User: The target is a DUF86 domain-containing protein from Cytophagales.

Target sequence: MTAYTQQLEEFIQDVLITIHANIRDLEEKKSFADPEEHDYIDGRLFSYIEMMAVLRASARDAGIDPAAIGL

Starting antibody Fv, numbered sequentially along each chain: VH: QVQLVQSGPEVKKPGASVKVSCKASGYTFLLYYMSWVRQAPGQGLEWLGWIDPSDGGTNYAQKFQGRVTMTTDTSTSTASMELRSLRSDDTAVYYCARAELIYLSVKRGRFSYSLGPWGQGTLVTVSS VL: DIQMTQSPVSLSASVGDRVTITCRASQSIGSSLNWYQQKPGRAPKLLIYYATLLQTGGPSRFSGRGSETEFSLTISSLQPEDFATYYCQQGSSDSATFGQGTKLEIK

Structure prediction before any mutation:
């Protein structure tokens, strides 16, 4: 494995960590938010759903199982 | 609060099929894989596979390839598992369990899938 | 599929004992190893994740160790509610395979 390849893998994993942390934070906030805040939080979660769909589709197109890389 | 509620018990004859459903609530259904695990009486846990609700992608355990089909209905947040060509040794409690991705906040890039929460289990009995 | 082998299959111990259960993976899984506790008639419950991290609200007498292919779960001072079956599960691949379980019984 080249040093460049290793750097790309670490970069991708750092990005995925941040994405999943943001999703978990939104879900936690929803668990104690007032009902009138739910539409806003759901809107943000929906944006992550769309982003994850793009990432998962791109991984499959590249021949990568999304589950194998933490998607 | 996250909940997984499964369909009721089934009694089937050898050669038949069974479909077990699992209705999810309290979380964003499309963002998490759903896993299916069974446990025969007095035996250990056996993973059947999992499904990605966002695109229907599945990974099945080798033992069940060709006999299992997993699906989701995103409009009702429901996952289903169908096991075909039943035999008496398919008698078991079948569980759905959400796959949760865990990262360590202090370590770069390492992740693990754990299973939880679990449904209450569905007993499937296969007898002649 | 990655195969997980637990030992022992069963273990008898007394309240207050120190107990260790082991789990071996057929290939390296880094630290992507979880431990579950299951009591009769109930669904399994996550106890330890990522080899060493105790699930929130879990008792501090439980600890996990190991990496790569060799892992262990230790209960430092066994309590009556700890008599259960314990399973390891690998979480590093596109499958989620379990060890065969270790039944911990009161002596």
């Amino acid at each position: 494995m080249t040093a460049y390849t290793q750097q790309l893998e670490e970069f991708i994993q750092d990005v995925l960590i941040t994405i999943h942390a943001n999703i978990r934070d939104l879900e936690e906030k929803k668990s104690f938010a007032d009902p009138e805040e739910h539409d806003y939080i759901d809107g943000r979660l929906f944006s992550y759903i769309e982003m994850m769909a793009v990432l998962r589709a791109s991984a499959r197109d590249a021949g990568i199982d999304p589950a194998a890389i933490g998607l | 609060q996250v909940q997984l509620v499964q369909s009721g018990p089934e009694v089937k004859k050898p050669g038949a099929s069974v479909k077990v459903s699992c209705k999810a609530s309290g979380y964003t259904f499309l963002l998490y894989y759903m896993s299916w695990v069974r446990q025969a009486p007095g035996q250990g846990l056996e993973w059947l596979g999992w499904i990605d609700p966002s695109d229907g992608g599945t990974n099945y355990a080798q033992k069940f390839q060709g006999r299992v089909t997993m699906t989701t209905d995103t409009s009702t947040s429901t996952a289903s598992m169908e096991l075909r060509s039943l035999r008496s040794d398919d008698t078991a409690v079948y569980y759905c369990a959400r796959a949760e991705l865990i990262y360590l906040s202090v370590k770069r890039g390492r992740f693990s899938y754990s299973l939880g929460p679990w449904g209450q289990g569905t007993l499937v009995t296969v007898s002649s | 599929d990655i195969q997980m082998t637990q030992s022992p299959v069963s273990l008898s111990a007394s309240v207050g004992d120190r107990v260790t259960i082991t789990c071996r993976a057929s290939q390296s899984i880094g630290s992507s190893l979880n431990w579950y506790q299951q009591k009769p008639g109930r669904a399994p419950k996550l106890l330890i994740y990522y080899a060493t991290l105790l699930q929130t609200g879990g008792p501090s007498r439980f600890s996990g160790r190991g990496s790569e292919t060799e892992f262990s779960l230790t209960i430092s001072s066994l309590q009556p509610e700890d008599f259960a079956t314990y399973y390891c599960q690998q979480g590093s691949s596109d499958s989620a395979t379990f060890g065969q379980g270790t039944k911990l019984e009161i002596k």

Model: All structures and outcomes here are computed by a structure prediction model, and none has been tested experimentally.

User: What does heavy-chain Phe111Leu/Tyr113Arg do?

Model: Both residues sit in CDR-H3. Their contacts are unknown, because the starting design has no reliable placement on the target. The modelled interface is essentially unchanged, and the placement stays uncertain.

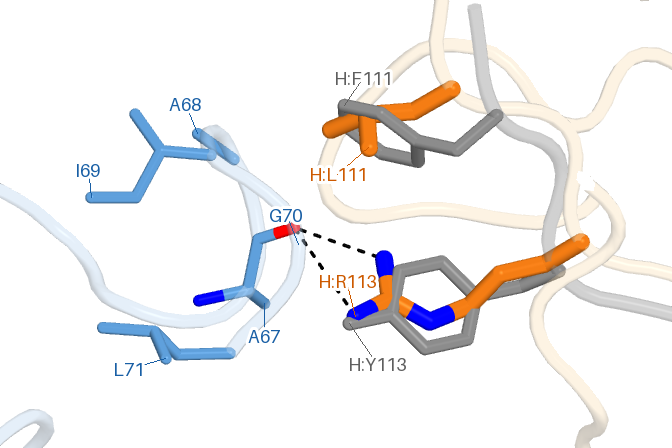
Heavy-chain Phe111Leu/Tyr113Arg with target residues Ala67 to Leu71, showing old side chains in gray, new ones in orange and the target in blue. In every panel, a dashed line is a polar contact in that particular model; the discussion ignores those that don't recur across predictions.

User: What about heavy-chain Tyr32Phe/Tyr33Phe?

Model: This removes the hydroxyls of two CDR-H1 tyrosines with no known partners. The modelled interface deteriorates. Neither design docks convincingly, so contacts cannot explain why.

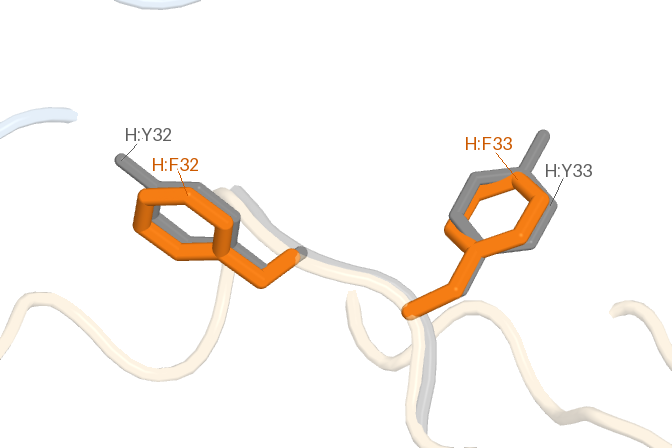
Heavy-chain Tyr32Phe/Tyr33Phe, with the old binder laid onto the new pose and no target residue close enough to draw.

User: And heavy-chain Phe111Trp?

Model: This enlarges a CDR-H3 ring whose contacts are undefined. The modelled interface holds about level, and the antibody still has no settled position.

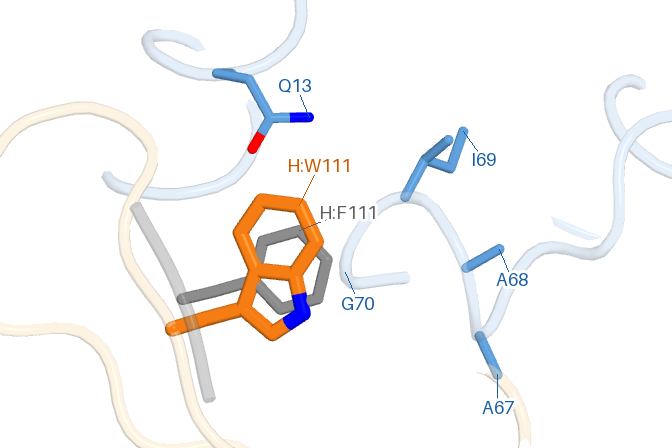
Heavy-chain Phe111Trp with target Gln13 and Ala67 to Gly70.

User: What happens with heavy-chain Tyr33Phe alone?

Model: Tyr33 has no established contact, and replacing it makes the modelled interface deteriorate. Its hydroxyl may matter, though the uncertain pose cannot show how.

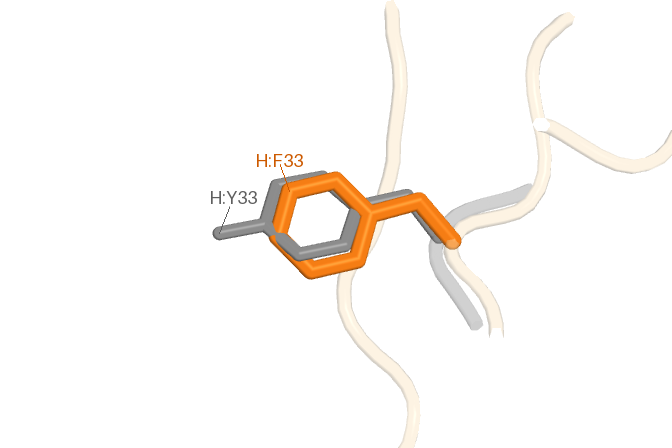
Heavy-chain Tyr33Phe, with the old binder laid onto the new pose and no target residue within drawing range.

User: How does heavy-chain Tyr103Gln/Phe111Leu/Tyr113Phe fare?

Model: These three CDR-H3 aromatics have no dependable contacts. The modelled interface deteriorates. Docking remains unresolved, and no single replacement can be blamed.

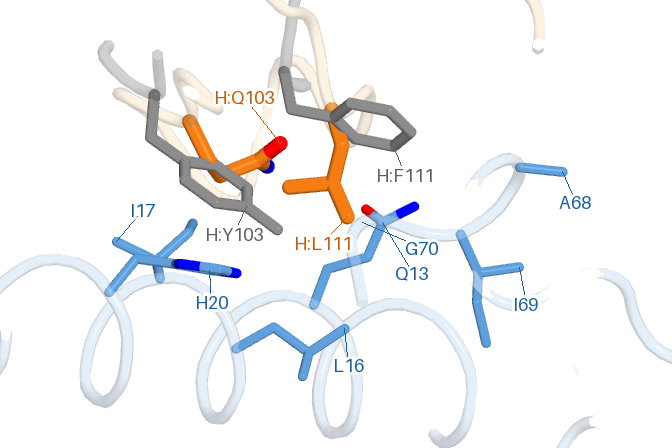
Heavy-chain Tyr103Gln and Phe111Leu with target Gln13, Ile17, His20 and Ala68 to Gly70.

User: And heavy-chain Leu30Val/Tyr103Ser/Arg108Tyr?

Model: Leu30 is in CDR-H1 and the others are in CDR-H3, all without known partners. Again the modelled interface deteriorates, with no trustworthy pose to explain it.

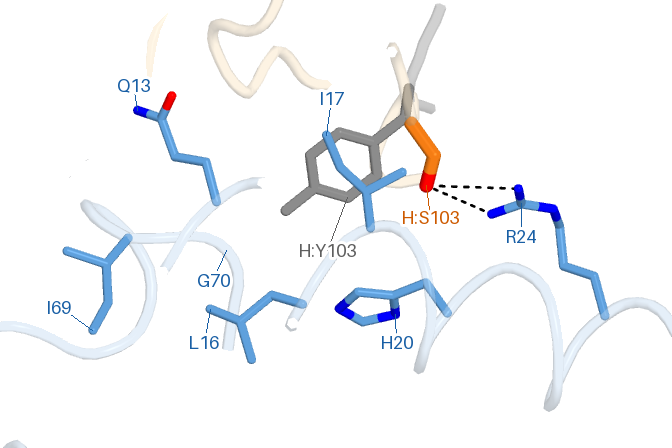
Heavy-chain Tyr103Ser with target Gln13, Leu16, Ile17 and His20.

User: What about heavy-chain Tyr33Ile/Tyr103Val?

Model: Two tyrosines with undefined contacts become branched aliphatic residues. The modelled interface deteriorates and the placement stays doubtful. Every variant so far that replaces Tyr103 has lost ground, though always alongside other replacements.

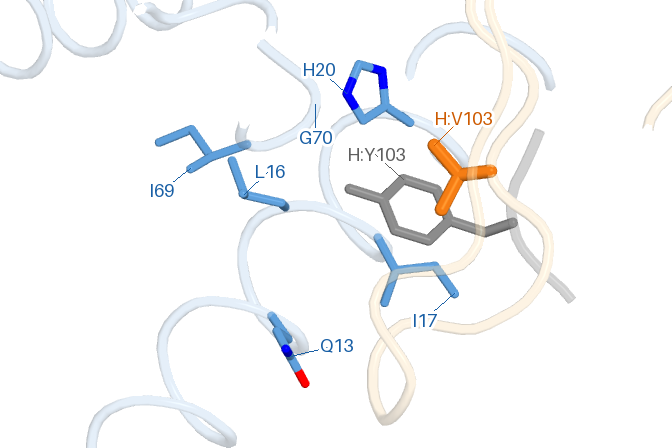
Heavy-chain Tyr103Val with target Gln13, Leu16, Ile17 and His20.

User: What does heavy-chain Tyr32Arg/Leu101Tyr do?

Model: Neither Tyr32 in CDR-H1 nor Leu101 in CDR-H3 has a known partner. The modelled interface improves, and this becomes the best design so far, with a defined pose. Arg32 forms a salt bridge with target Glu27, although it lies near the similarly charged target Arg24. Tyr101 rests against target His20 and Gly70, and its backbone hydrogen-bonds to Arg24. The salt bridge may anchor the antibody, but this variant cannot separate the two replacements.

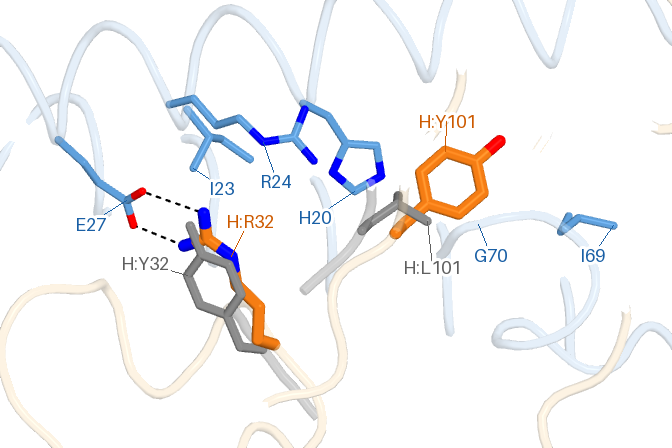
Heavy-chain Tyr32Arg/Leu101Tyr with target His20, Arg24, Glu27 and Gly70.

User: From there, what about heavy-chain Arg32Tyr/Ser54Asp with light-chain Ala96Ser?

Model: Arg32 pairs with target Glu27, Ser54 in CDR-H2 hydrogen-bonds to target Arg56, and Ala96 in CDR-L3 makes no lasting contact. The modelled interface deteriorates, and the pose becomes uncertain again. Losing the Glu27 salt bridge is a plausible cause, though three residues change together.

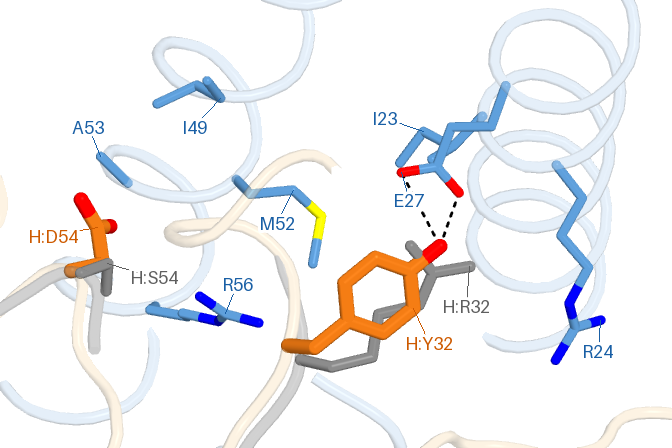
Heavy-chain Arg32Tyr/Ser54Asp with target Arg24, Glu27 and Arg56.

User: And heavy-chain Tyr101Leu, keeping Arg32?

Model: Tyr101 touches target His20 and Gly70, with a backbone hydrogen bond to Arg24. The modelled interface shows little change, so the best design so far keeps tyrosine. Leucine retains the His20 contact and the backbone bond, and heavy-chain Leu30 gains a backbone bond to target Arg56. The ring seems dispensable, which points to Arg32 as the source of the earlier gain.

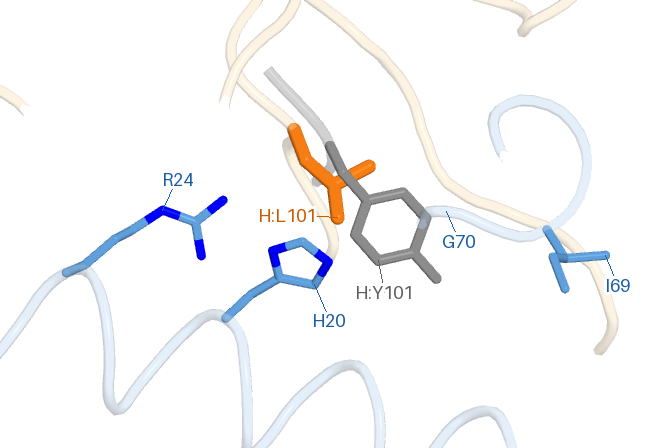
Heavy-chain Tyr101Leu with target His20, Arg24 and Gly70.

User: What happens with heavy-chain Asp52Met?

Model: Asp52 in CDR-H2 forms salt bridges with target Arg56 and Arg60. The modelled interface improves greatly, giving a new best design so far. Methionine lies against Arg56, and three other heavy-chain residues gain bonds to the target: Asp55 a salt bridge with Arg56, Tyr33 a hydrogen bond to the Ala67 backbone, and Asn59 one to Asp65. Arginine has a hydrocarbon stem as well as a charged tip. Methionine probably suits the stem while Asp55 pairs with the tip.

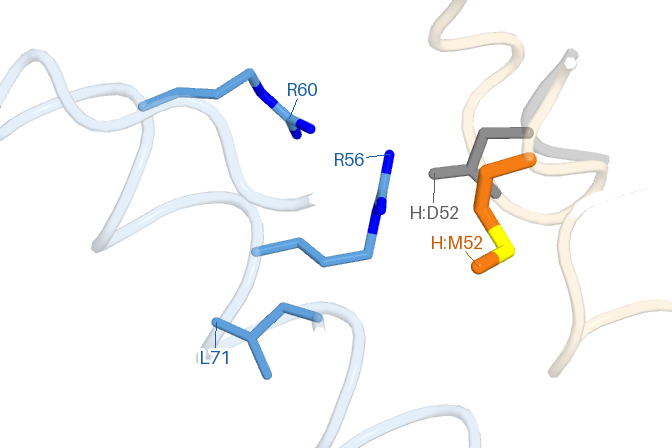
Heavy-chain Asp52Met with target Arg56, Arg60 and Leu71.

User: How about heavy-chain Trp50Tyr?

Model: Trp50 in CDR-H2 sits against target Ala67. With tyrosine, the modelled interface deteriorates. The Ala67 contact survives, but heavy-chain Asn59 loses its bond to target Asp65, and heavy-chain Arg32 is no longer near target Arg24. The larger ring may hold this edge of the interface in place.

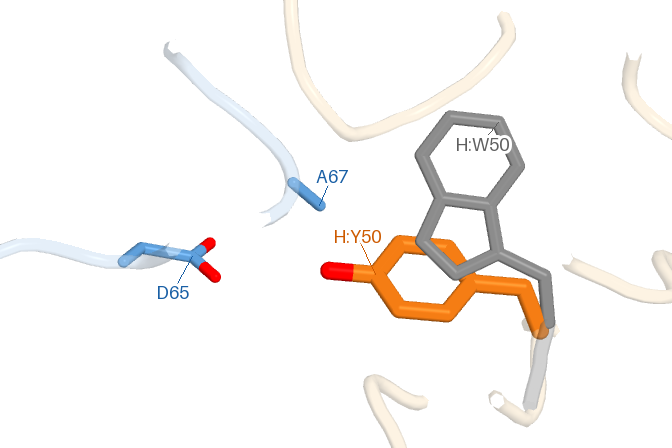
Heavy-chain Trp50Tyr with target Asp65 and Ala67.

User: And heavy-chain Ser54Arg?

Model: Ser54 now only grazes target Arg56. The modelled interface deteriorates sharply. The pose shifts, Arg54 finds no stable partner, and heavy-chain Tyr33 loses its hydrogen bonds to target Arg56 and the Ala67 backbone. A long, positive side chain is probably repelled by target Arg56 and Arg60.

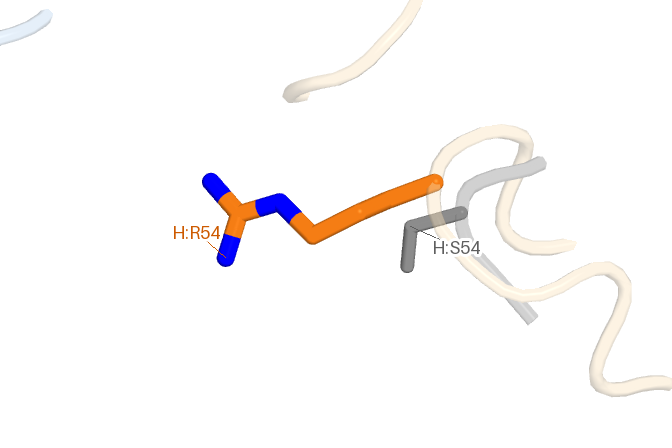
Heavy-chain Ser54Arg, with the old binder laid onto the new pose and no target residue near enough to draw.

User: What does heavy-chain Tyr33Phe/Asp55Gln/Phe111Gln do?

Model: Tyr33 hydrogen-bonds to target Arg56 and the Ala67 backbone, and touches Ala67 and Leu71. Asp55 forms salt bridges with target Arg56 and Arg60, while Phe111 lies against target Gln13, Ile69 and Gly70.

The modelled interface deteriorates by a wide margin. Phe33 keeps only the Ala67 contact, and both glutamines merely brush the target. Heavy-chain Asn59 and Tyr101 also lose hydrogen bonds. A few contacts appear, including heavy-chain Leu31 against target Tyr48, but they apparently cannot offset the combined loss of a hydroxyl, a charge and a ring.

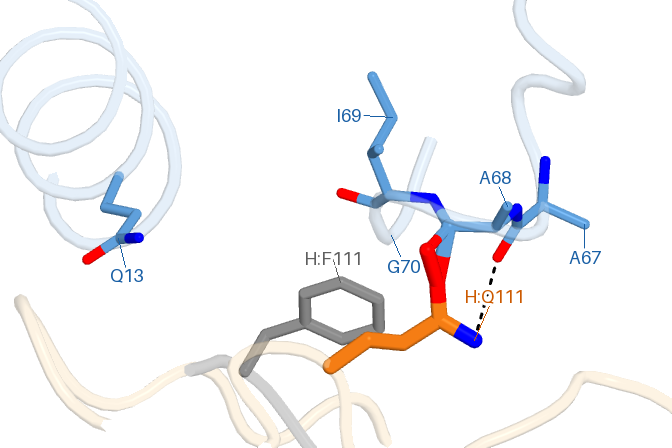
Heavy-chain Phe111Gln with target Gln13 and Ala67 to Gly70.

User: What about heavy-chain Ser54Asp/Tyr113Trp with light-chain Asp94Ser?

Model: Ser54 skims target Arg56, Tyr113 hydrogen-bonds to the target's Ala67 backbone, and Asp94 in CDR-L3 sits near another negative charge, target Asp65.

The modelled interface improves, and all three replacements are kept. Asp54 forms a salt bridge with Arg56. Trp113 retains the backbone bond and covers target Ala67, Gly70 and Leu71. Ser94 hydrogen-bonds to Asp65 and touches target Ala67 and Ala68. Heavy-chain Tyr33 loses its bond to Arg56, and heavy-chain Arg32 is no longer close to target Arg24.

Better charge matching and broader packing could both contribute, but no replacement is isolated. Ser54Asp also appeared in a variant that deteriorated, perhaps because that one lacked Arg32.

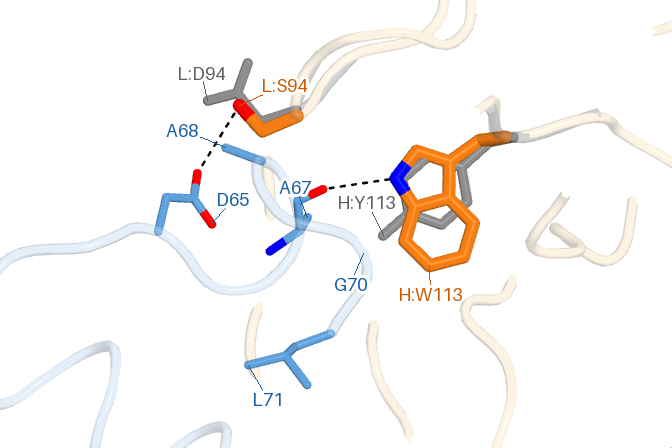
Heavy-chain Tyr113Trp and light-chain Asp94Ser with target Asp65, Ala67, Ala68, Gly70 and Leu71.

User: Which design is best overall?

Model: That last variant, whose modelled interface is confidently predicted and greatly improved over the start. It carries heavy-chain Tyr32Arg/Asp52Met/Ser54Asp/Leu101Tyr/Tyr113Trp and light-chain Asp94Ser.

Final sequence: VH: QVQLVQSGPEVKKPGASVKVSCKASGYTFLLRYMSWVRQAPGQGLEWLGWIMPDDGGTNYAQKFQGRVTMTTDTSTSTASMELRSLRSDDTAVYYCARAEYIYLSVKRGRFSWSLGPWGQGTLVTVSS VL: DIQMTQSPVSLSASVGDRVTITCRASQSIGSSLNWYQQKPGRAPKLLIYYATLLQTGGPSRFSGRGSETEFSLTISSLQPEDFATYYCQQGSSSSATFGQGTKLEIK

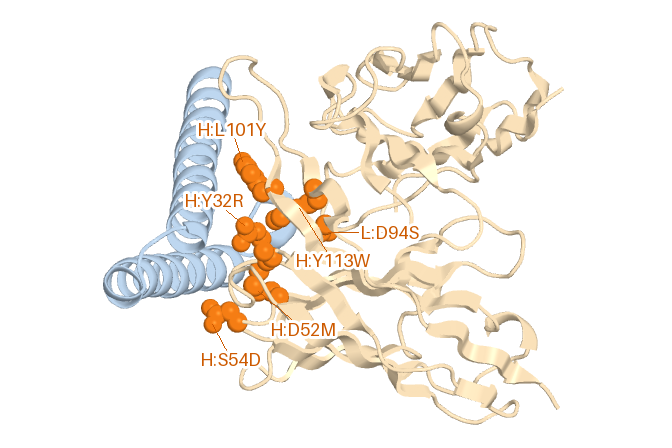
The whole final complex, with the target pale blue, the binder pale orange and side chains that differ from the start as orange spheres.

User: What does this target want from a binder?

Model: The predictions favor matched charges along its helices. Heavy-chain Arg32 pairs with target Glu27, and heavy-chain Asp54 and Asp55 with target Arg56 and Arg60, beside a nonpolar methionine at heavy-chain 52. Heavy-chain Glu100 and Arg108 also pair with target Arg24 and Glu10, though neither is tested alone.

They also favor aromatics around the target's end, from Ala67 to Leu71, supplied by heavy-chain Tyr33, Trp50, Phe111 and Trp113. Target Asp65 takes hydrogen bonds from neutral heavy-chain Asn59 and light-chain Ser94. On the helices, heavy-chain Leu30 and Leu31 meet target Ile49, heavy-chain Tyr103 covers target Gln13 and Ile17, and either tyrosine or leucine at heavy-chain 101 suits target His20.

In the heavy chain, the predictions argue against arginine at 54, a smaller ring at 50 and removing the Tyr33 hydroxyl. More tentatively, they disfavor losing heavy-chain Arg32, Asp55 or Tyr103, or placing a negative charge beside target Asp65.